Side-chain substitutions in a minibinder against a calycin-like protein

The target is a calycin-like domain-containing protein from Clostridia.

Target sequence: MNKKAIIAVNSTVLNDEEDLISVVTPGDFCEIEDGFKVQYDETELSGMKGTKTTIIIRKDSFDLIREGTTETKMEFVKNKRTVSMYKTPYGVMDLEIDTIRLNIDVSEDGGSINTIYILEIGEQPALKTNLNIDIKVQ

Starting binder sequence: QYIKVRPSRRTRRDGERIMAQVPEEAKAEWRKQVHQATNQFLVGRRAVIFLRIMLQMIQAARQ

Predicted starting complex, target first:
Amino acid sequence: MNKKAIIAVNSTVLNDEEDLISVVTPGDFCEIEDGFKVQYDETELSGMKGTKTTIIIRKDSFDLIREGTTETKMEFVKNKRTVSMYKTPYGVMDLEIDTIRLNIDVSEDGGSINTIYILEIGEQPALKTNLNIDIKVQ
Amino acid sequence: QYIKVRPSRRTRRDGERIMAQVPEEAKAEWRKQVHQATNQFLVGRRAVIFLRIMLQMIQAARQ
Repeated sequence: MNKKAIIAVNSTVLNDEEDLISVVTPGDFCEIEDGFKVQYDETELSGMKGTKTTIIIRKDSFDLIREGTTETKMEFVKNKRTVSMYKTPYGVMDLEIDTIRLNIDVSEDGGSINTIYILEIGEQPALKTNLNIDIKVQ
Repeated sequence: QYIKVRPSRRTRRDGERIMAQVPEEAKAEWRKQVHQATNQFLVGRRAVIFLRIMLQMIQAARQ
């Protein structure tokens, strides 16, 4: 059953908390076979108009997927390193995600995801990030 | 939809330093790429790193 929800995403750099991003957006939330799914549309405000964002939530992992005018997939798997590619007009970059901590507390009534991860782009220095996703069913 | 982005002083300074190397006629496109990358990666600091890599790729291709 597809429910309307308010999705709040908050991201900070662990040793530089002045650097933050906060997103609040309406979206859809539903149960799927192996967990839960969140979907919402990106807008001109995020620079990704025409992109749909999907969050697939499982017991010990979640995926942040963008499809449409932009395309990415970031996989967050507890205690694992995952790799994906980020395509630009100028070339392709490797994205490596090392998920250090992951707490998923989501039910059919919503909940939260809390993670600490490192994202490496190419061979540049890694940044440790705190990411929180809150799902408030309406 | 509501989006709040607050880059640190260091992130802002480093981003401006990179943008100064971009030709004036290309700056609007590069600002669009920064905005997109910031929201895509959910970290302003990573967008600066991404821009540095893009500048390097373009400079290498010209040589």

All structures and outcomes here are computed rather than measured, with each verdict resting on the score of a predicted interface.

1. What does Y2I, in the binder's N-terminal strand, do to the starting design? Result: Predicted affinity is essentially unchanged, and the starting design remains the current lead. Tyr2 rests against target Val24 and shares a backbone hydrogen bond with it. Isoleucine loses the packing but keeps the bond, which suggests that strand pairing matters more here than the aromatic ring.

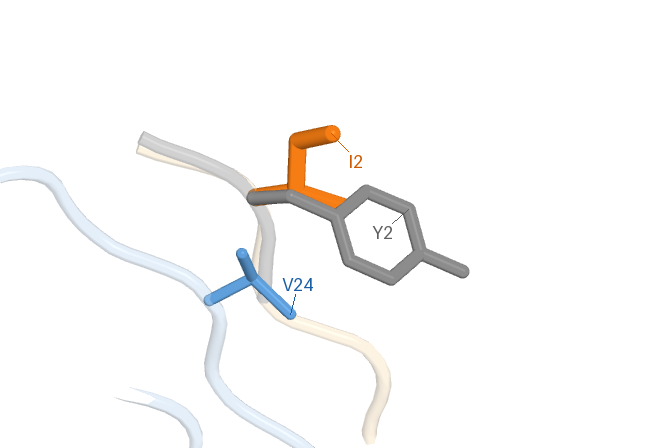
Y2I beside target Val24, with the old side chain gray, the new one orange and the target blue. In every panel, a dashed line is a polar contact in that particular model; the text follows the consensus of the predictions, so the two can differ.

2. How does the binder fare with Q40V in its second helix and R46A in its third? Result: The variant is inferior by the score and is set aside. Gln40 had contacted target Met48, Thr72 and Tyr86, while Arg46 hydrogen-bonded to target Tyr117, Thr129 and the Leu127 backbone. The variant cannot be placed reliably on the target, so its contacts offer no explanation, and neither substitution can be blamed alone.

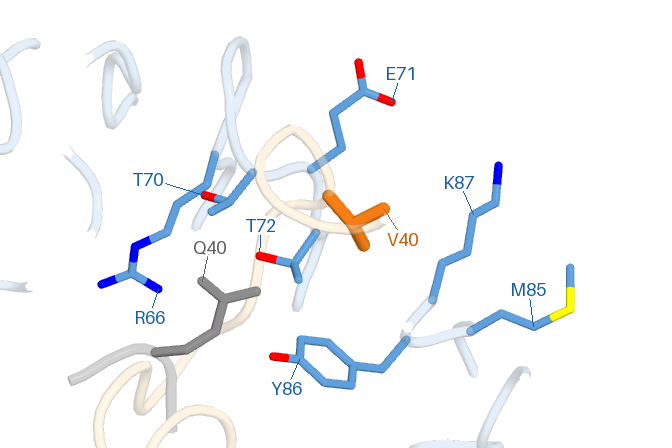
Q40V, with the variant laid onto the earlier design's pose, near target Arg66, Thr72 and Tyr86.

3. What follows from making W30V and Q36I together in the second helix? Result: The modelled interface improves greatly, and both substitutions are carried forward. Trp30 only grazed target Tyr90, whereas Val30 packs against it, joined by binder Glu29. Position 36 trades target Thr70 for Gly47 and Met48. Compact nonpolar side chains plausibly fit these aromatic and methionine surfaces better, although their separate shares are unknown.

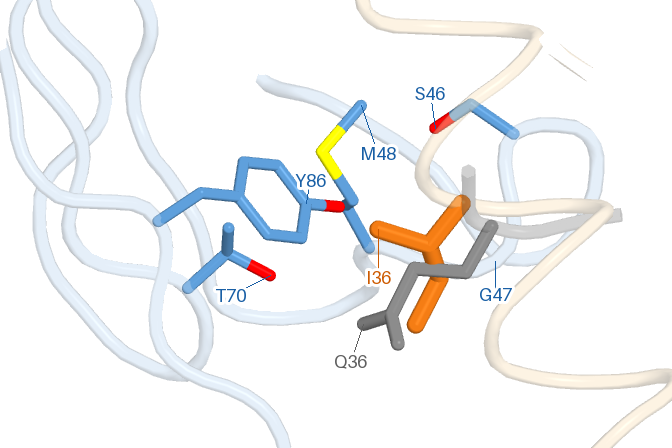
Q36I near target Gly47, Met48 and Thr70.

4. How do K4S in the strand and N39Q in the second helix affect the current lead? Result: Predicted affinity decreases sharply, and neither is kept. Ser4 preserves the backbone pairing with target Ser22. Gln39 still touches target Ser46, but its backbone no longer bonds to target Arg66. Binder Ser8 and Thr11 also lose their hydrogen bonds to target Asp19. The longer amide may disturb how the binder sits, though an effect of removing Lys4 cannot be excluded.

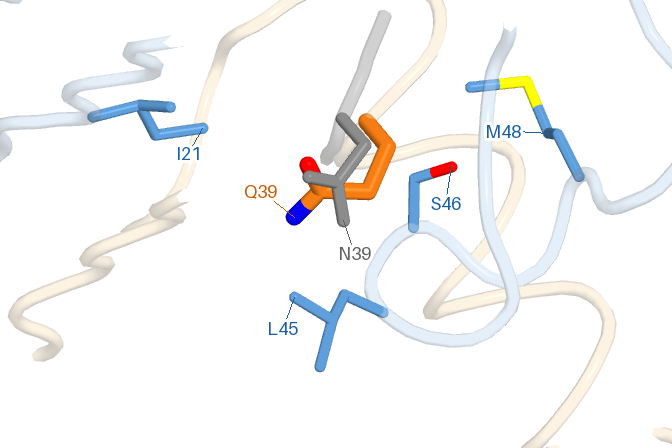
N39Q near target Ile21, Leu45, Ser46 and Met48.

5. What happens when the third helix receives G44P and M57R? Result: The modelled interaction gets stronger, making this the current lead. Gly44 hardly reached target Asp19, while Pro44 lies against both Asp19 and Ile21. Arg57 retains methionine's contact with target Met93 and adds hydrogen bonds to the backbone of target Tyr90 and Val92. Proline may steady the start of the helix, and arginine is well suited to bonding with exposed carbonyls. Either could account for the gain.

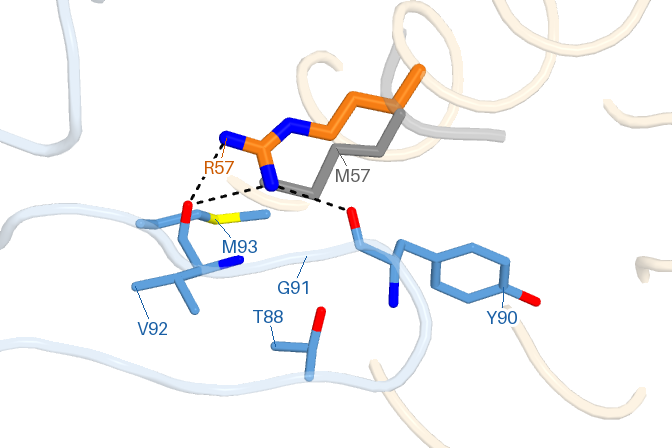
M57R alongside target Tyr90, Gly91, Val92 and Met93.

6. What is the effect of R9K in the first helix combined with I58E in the third? Result: The pair is expected to reduce affinity and is dropped. Position 9 has little contact with the target in either form. Ile58 leaned on target Tyr90, but glutamate finds no lasting partner, and binder Glu29 and Val30 lose that ring too. Replacing nonpolar cover around the tyrosine with a charge seems the likelier cause.

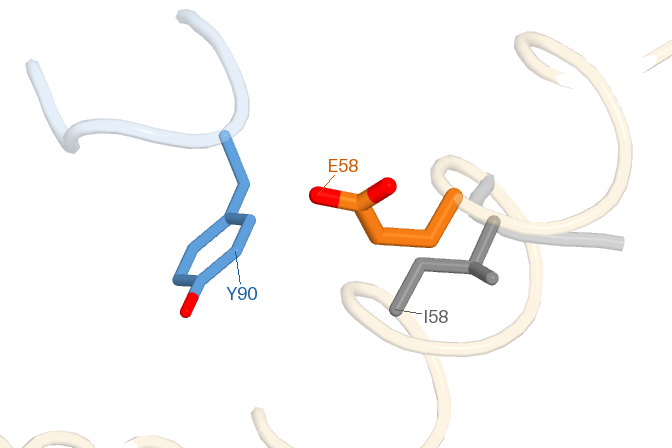
I58E with target Tyr90.

7. How does A26S in the second helix, together with I58T, compare with the current lead? Result: The modelled interface deteriorates, so the lead stands. Ser26 loses alanine's marginal contact with target Tyr90, and Thr58 merely brushes the ring. Binder Glu29 and Val30 again lose their hold on it. Together with round 6, this suggests that position 58 needs hydrophobic bulk, since a neutral polar residue also gives up the packing. Neither round isolates that position, however.

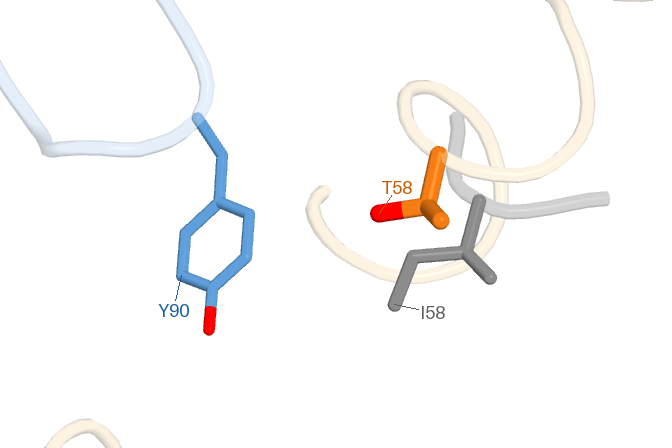
I58T with target Tyr90.

8. What comes of placing I36Y and F41D in the second helix? Result: This variant is far inferior by the score and is discarded. Phe41 sat among target Met74, Tyr86 and Leu95. Asp41 instead lies by target Leu64 and forms a salt bridge with Arg66, while binder Tyr36 leaves target Gly47 and Met48. Binder His35 also loses its contacts. The binder appears to shift, and the new polar interactions probably cannot repay the lost hydrophobic burial.

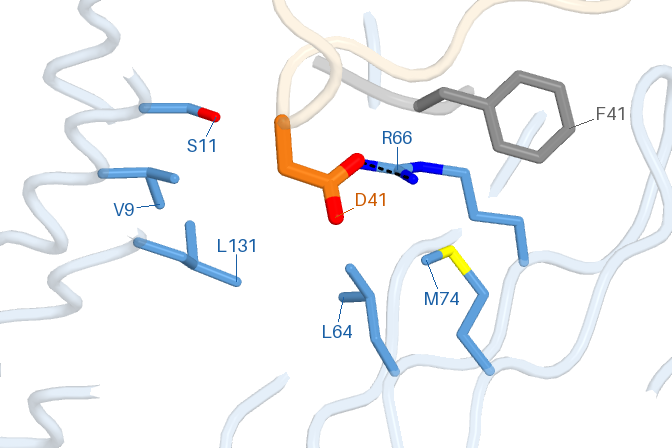
F41D, with the old binder laid onto the new pose, near target Ser11, Leu64, Arg66 and Met74.

9. What does Q40V do on its own? Result: Predicted affinity increases, and Val40 joins the current lead. Valine keeps the packing against target Met48 and Tyr86 and the backbone bond to target Arg66, while giving up glutamine's hydrogen bonds to target Thr70 and Thr72. Those bonds may not have covered the cost of taking an amide out of water. Round 2 included the same substitution, but with R46A and in a different background.

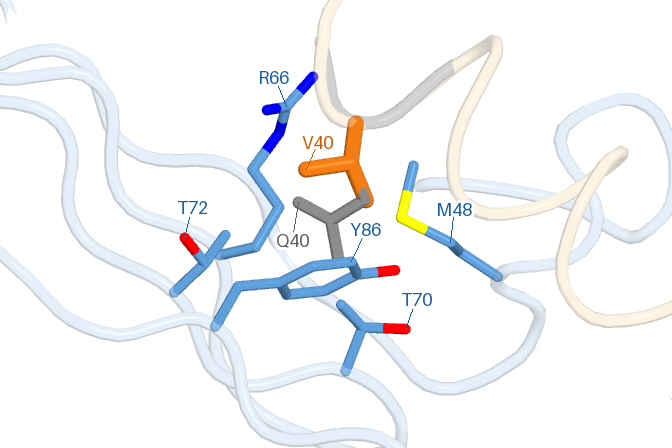
Q40V among target Met48, Arg66, Thr70, Thr72 and Tyr86.

10. Does A26H alone alter the prediction? Result: The score is about level, so Ala26 stays. Histidine reaches far enough to hydrogen-bond with target Tyr90, and binder Arg46 gains contact with target Tyr117. Meanwhile, binder Ser8 and Thr11 lose interactions with target Asp19. The gains and losses may cancel, and an added hydrogen bond need not mean a better design.

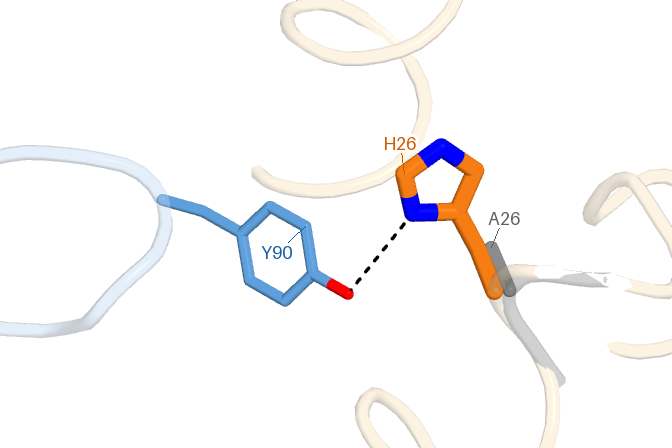
A26H with target Tyr90.

11. How does the interface respond to R6H in the strand and H35Y in the second helix? Result: The modelled interaction gets weaker, and both are left behind. His6 still pairs with target Leu20 but lacks arginine's bond to the backbone of target Glu18. Tyr35 keeps the bond to the target's Leu45 backbone and spreads over Leu45, Ser46 and Gly47, while binder Ile53 loses target Ile121. Either the missing bond or strain from the larger ring could be responsible.

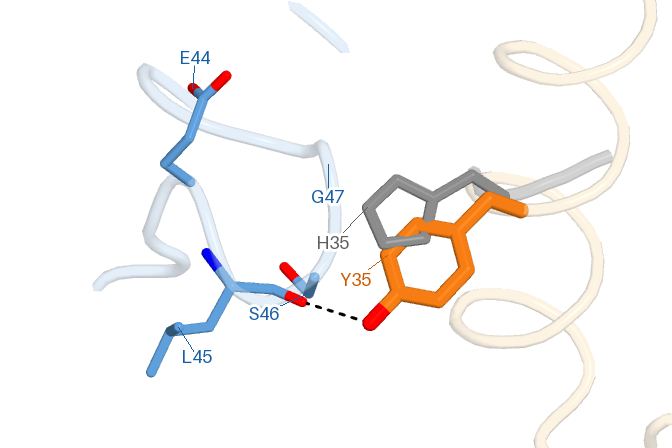
H35Y beside target Leu45, Ser46 and Gly47.

12. What if two valines of the second helix become aromatic, through V30F and V40F? Result: Predicted affinity decreases, and the valines are retained. Phe30 still meets target Tyr90, and Phe40 keeps valine's contacts while adding packing against target Arg66 and Thr72. The contacts do not explain the decline. Crowding is a possibility, consistent with the earlier gains when valine replaced larger residues at these positions.

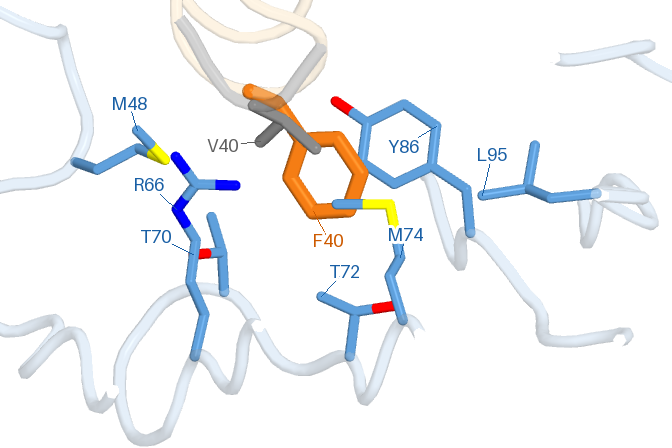
V40F among target Met48, Arg66, Thr72 and Tyr86.

13. Where do E29K in the second helix and L42V in the following loop leave the design? Result: It is inferior by the score, and the current lead is unchanged. Lys29 touches target Pro89 as well as Tyr90. Val42 keeps its backbone bond to target Ser11 and adds packing there and on Ile21. Binder Gln1 loses a bond to the backbone of target Asp41, but the local contacts give no clear reason for the outcome.

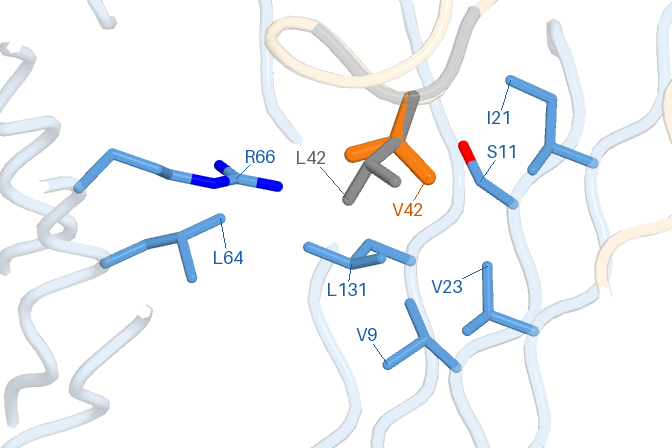
L42V near target Val9, Ser11 and Ile21.

14. What does the single substitution R46H change? Result: The modelled interaction is about as strong as before, and the lead keeps Arg46. Histidine remains against target Leu119 and Ile121 but gives up the hydrogen bonds to target Thr129 and the Leu127 backbone. Binder Leu42 picks up target Val9. Arginine's polar contacts therefore seem to bring little net benefit on this largely nonpolar patch.

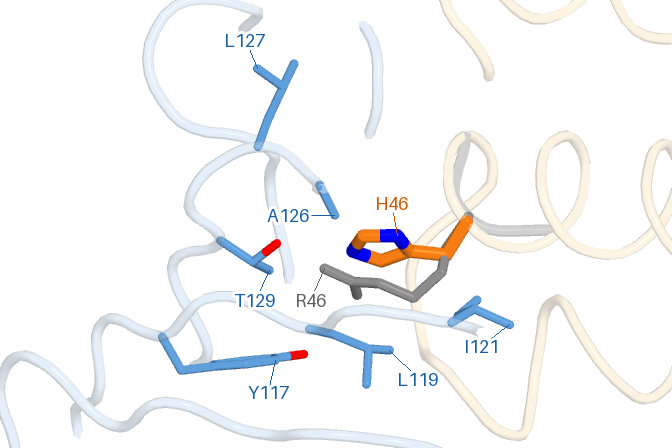
R46H near target Leu119, Ile121, Leu127 and Thr129.

15. How do Q33F and F41H, both in the second helix, perform together? Result: The modelled interface deteriorates, and neither is adopted. Phe33 touches target Pro89 and Tyr90, just as glutamine did. His41 holds on to target Tyr86 and Leu95 but no longer reaches Leu119 and Ile121. As in round 8, the likely lesson is that this hydrophobic pocket prefers phenylalanine to a smaller, more polar residue, though the accompanying substitution may contribute.

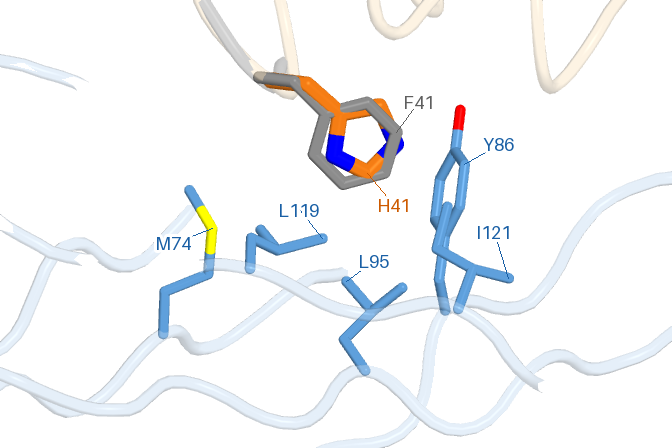
F41H among target Tyr86, Leu95, Leu119 and Ile121.

16. What is the outcome of F50R with R57H in the third helix? Result: The pair is expected to reduce affinity greatly and is rejected. Phe50 lay across target Tyr86, Thr88 and Met93, whereas Arg50 contacts only Thr88, to which it hydrogen-bonds. His57 keeps the bond to the target's Tyr90 backbone but loses Val92 and Met93. Both positions thus abandon the methionine, and putting a charge on this nonpolar surface probably adds to the cost.

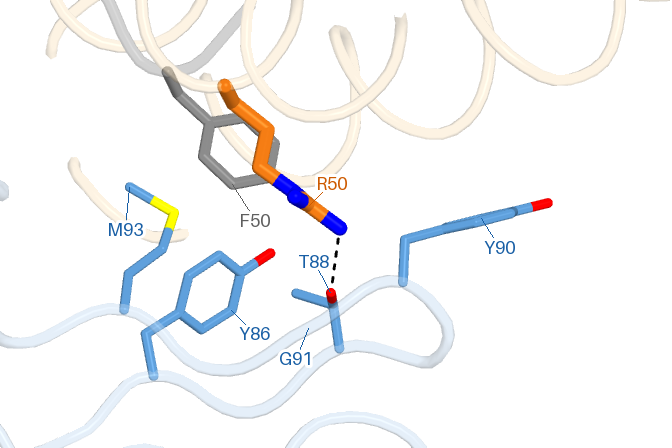
F50R near target Tyr86, Thr88 and Met93.

17. What happens with V43S, in the loop before the third helix, plus R46A? Result: The variant is superior by the score and becomes the current lead. Position 43 only skims the target before and after, and Ala46 has just faint contact with target Leu119, Ile121 and Leu127. Nearby, binder Phe41, Leu42 and Ile49 gain packing on target Met74, Val9 and Ile121, respectively. Smaller side chains may let these neighbours settle closer. The lead now carries both substitutions from round 2, so their effect appears to depend on the surrounding sequence.

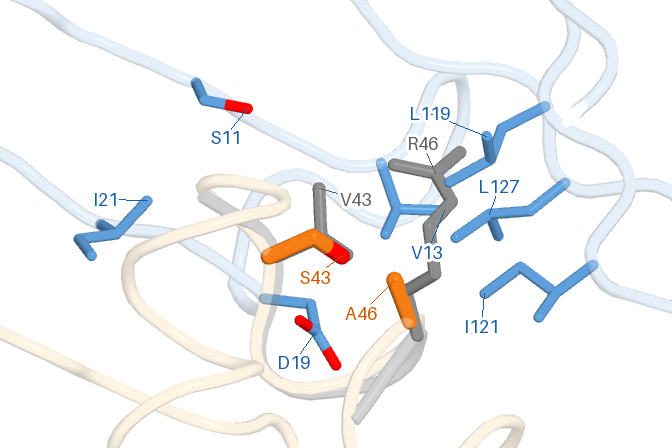
R46A and V43S near target Val13, Ile21, Leu119, Ile121 and Leu127.

18. How does the design respond to R10E in the first helix and V30T in the second? Result: Predicted affinity holds roughly steady, and neither is carried forward. Glu10 loses arginine's salt bridge with target Asp16, Thr30 replaces packing on target Tyr90 with a hydrogen bond, and binder Arg57 loses target Met93. Unless opposing effects cancel, the salt bridge seems dispensable and position 30 tolerates a polar residue of valine's size.

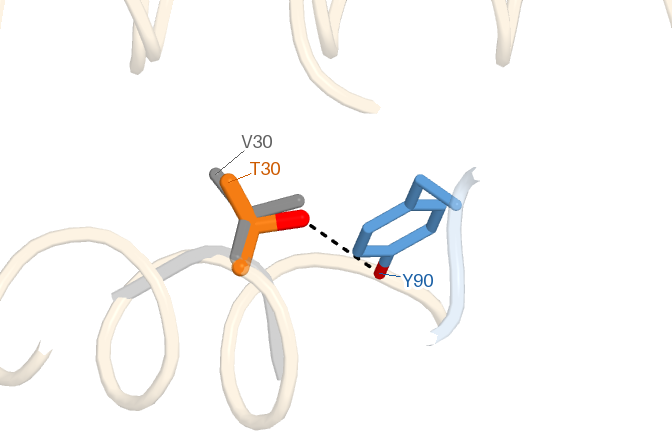
V30T with target Tyr90.

The best design overall comes from round 17 and carries W30V, Q36I, Q40V, V43S, G44P, R46A and M57R. It is far superior to the start by the score, and its interface is predicted with confidence.

Final binder sequence: QYIKVRPSRRTRRDGERIMAQVPEEAKAEVRKQVHIATNVFLSPRAAVIFLRIMLQRIQAARQ

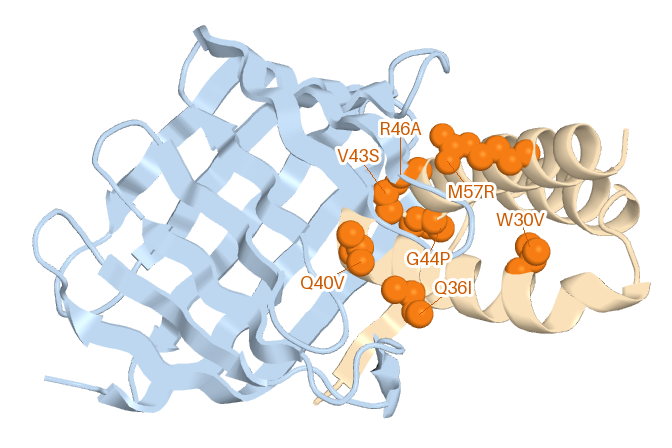
The final complex, with the target pale blue, the binder pale orange and the side chains that differ from the start as orange spheres.

The predictions favor a binder with phenylalanines at the hydrophobic centre of the interface: Phe41 among target Met74, Tyr86, Leu95, Leu119 and Ile121, and Phe50 over target Tyr86, Thr88 and Met93. Around them they favor aliphatic side chains, with Ile36 and Val40 on target Met48, and Val30 and Ile58 on target Tyr90. Proline suits the start of the third helix, and positions 43 and 46 can be small in this setting.

The favored polar contacts often involve backbone. The binder's strand pairs with target Leu20, Ser22 and Val24, Asn39 bonds to target Ser46 and Arg66, and Arg57 reaches the main chain of target Tyr90 and Val92.

Since most substitutions come in pairs, preferences at single positions are largely inferred. With that caution, the predictions favor avoiding polar or charged replacements at binder positions 41, 50 and 58, bulky rings at 30 and 40, and a longer amide at 39.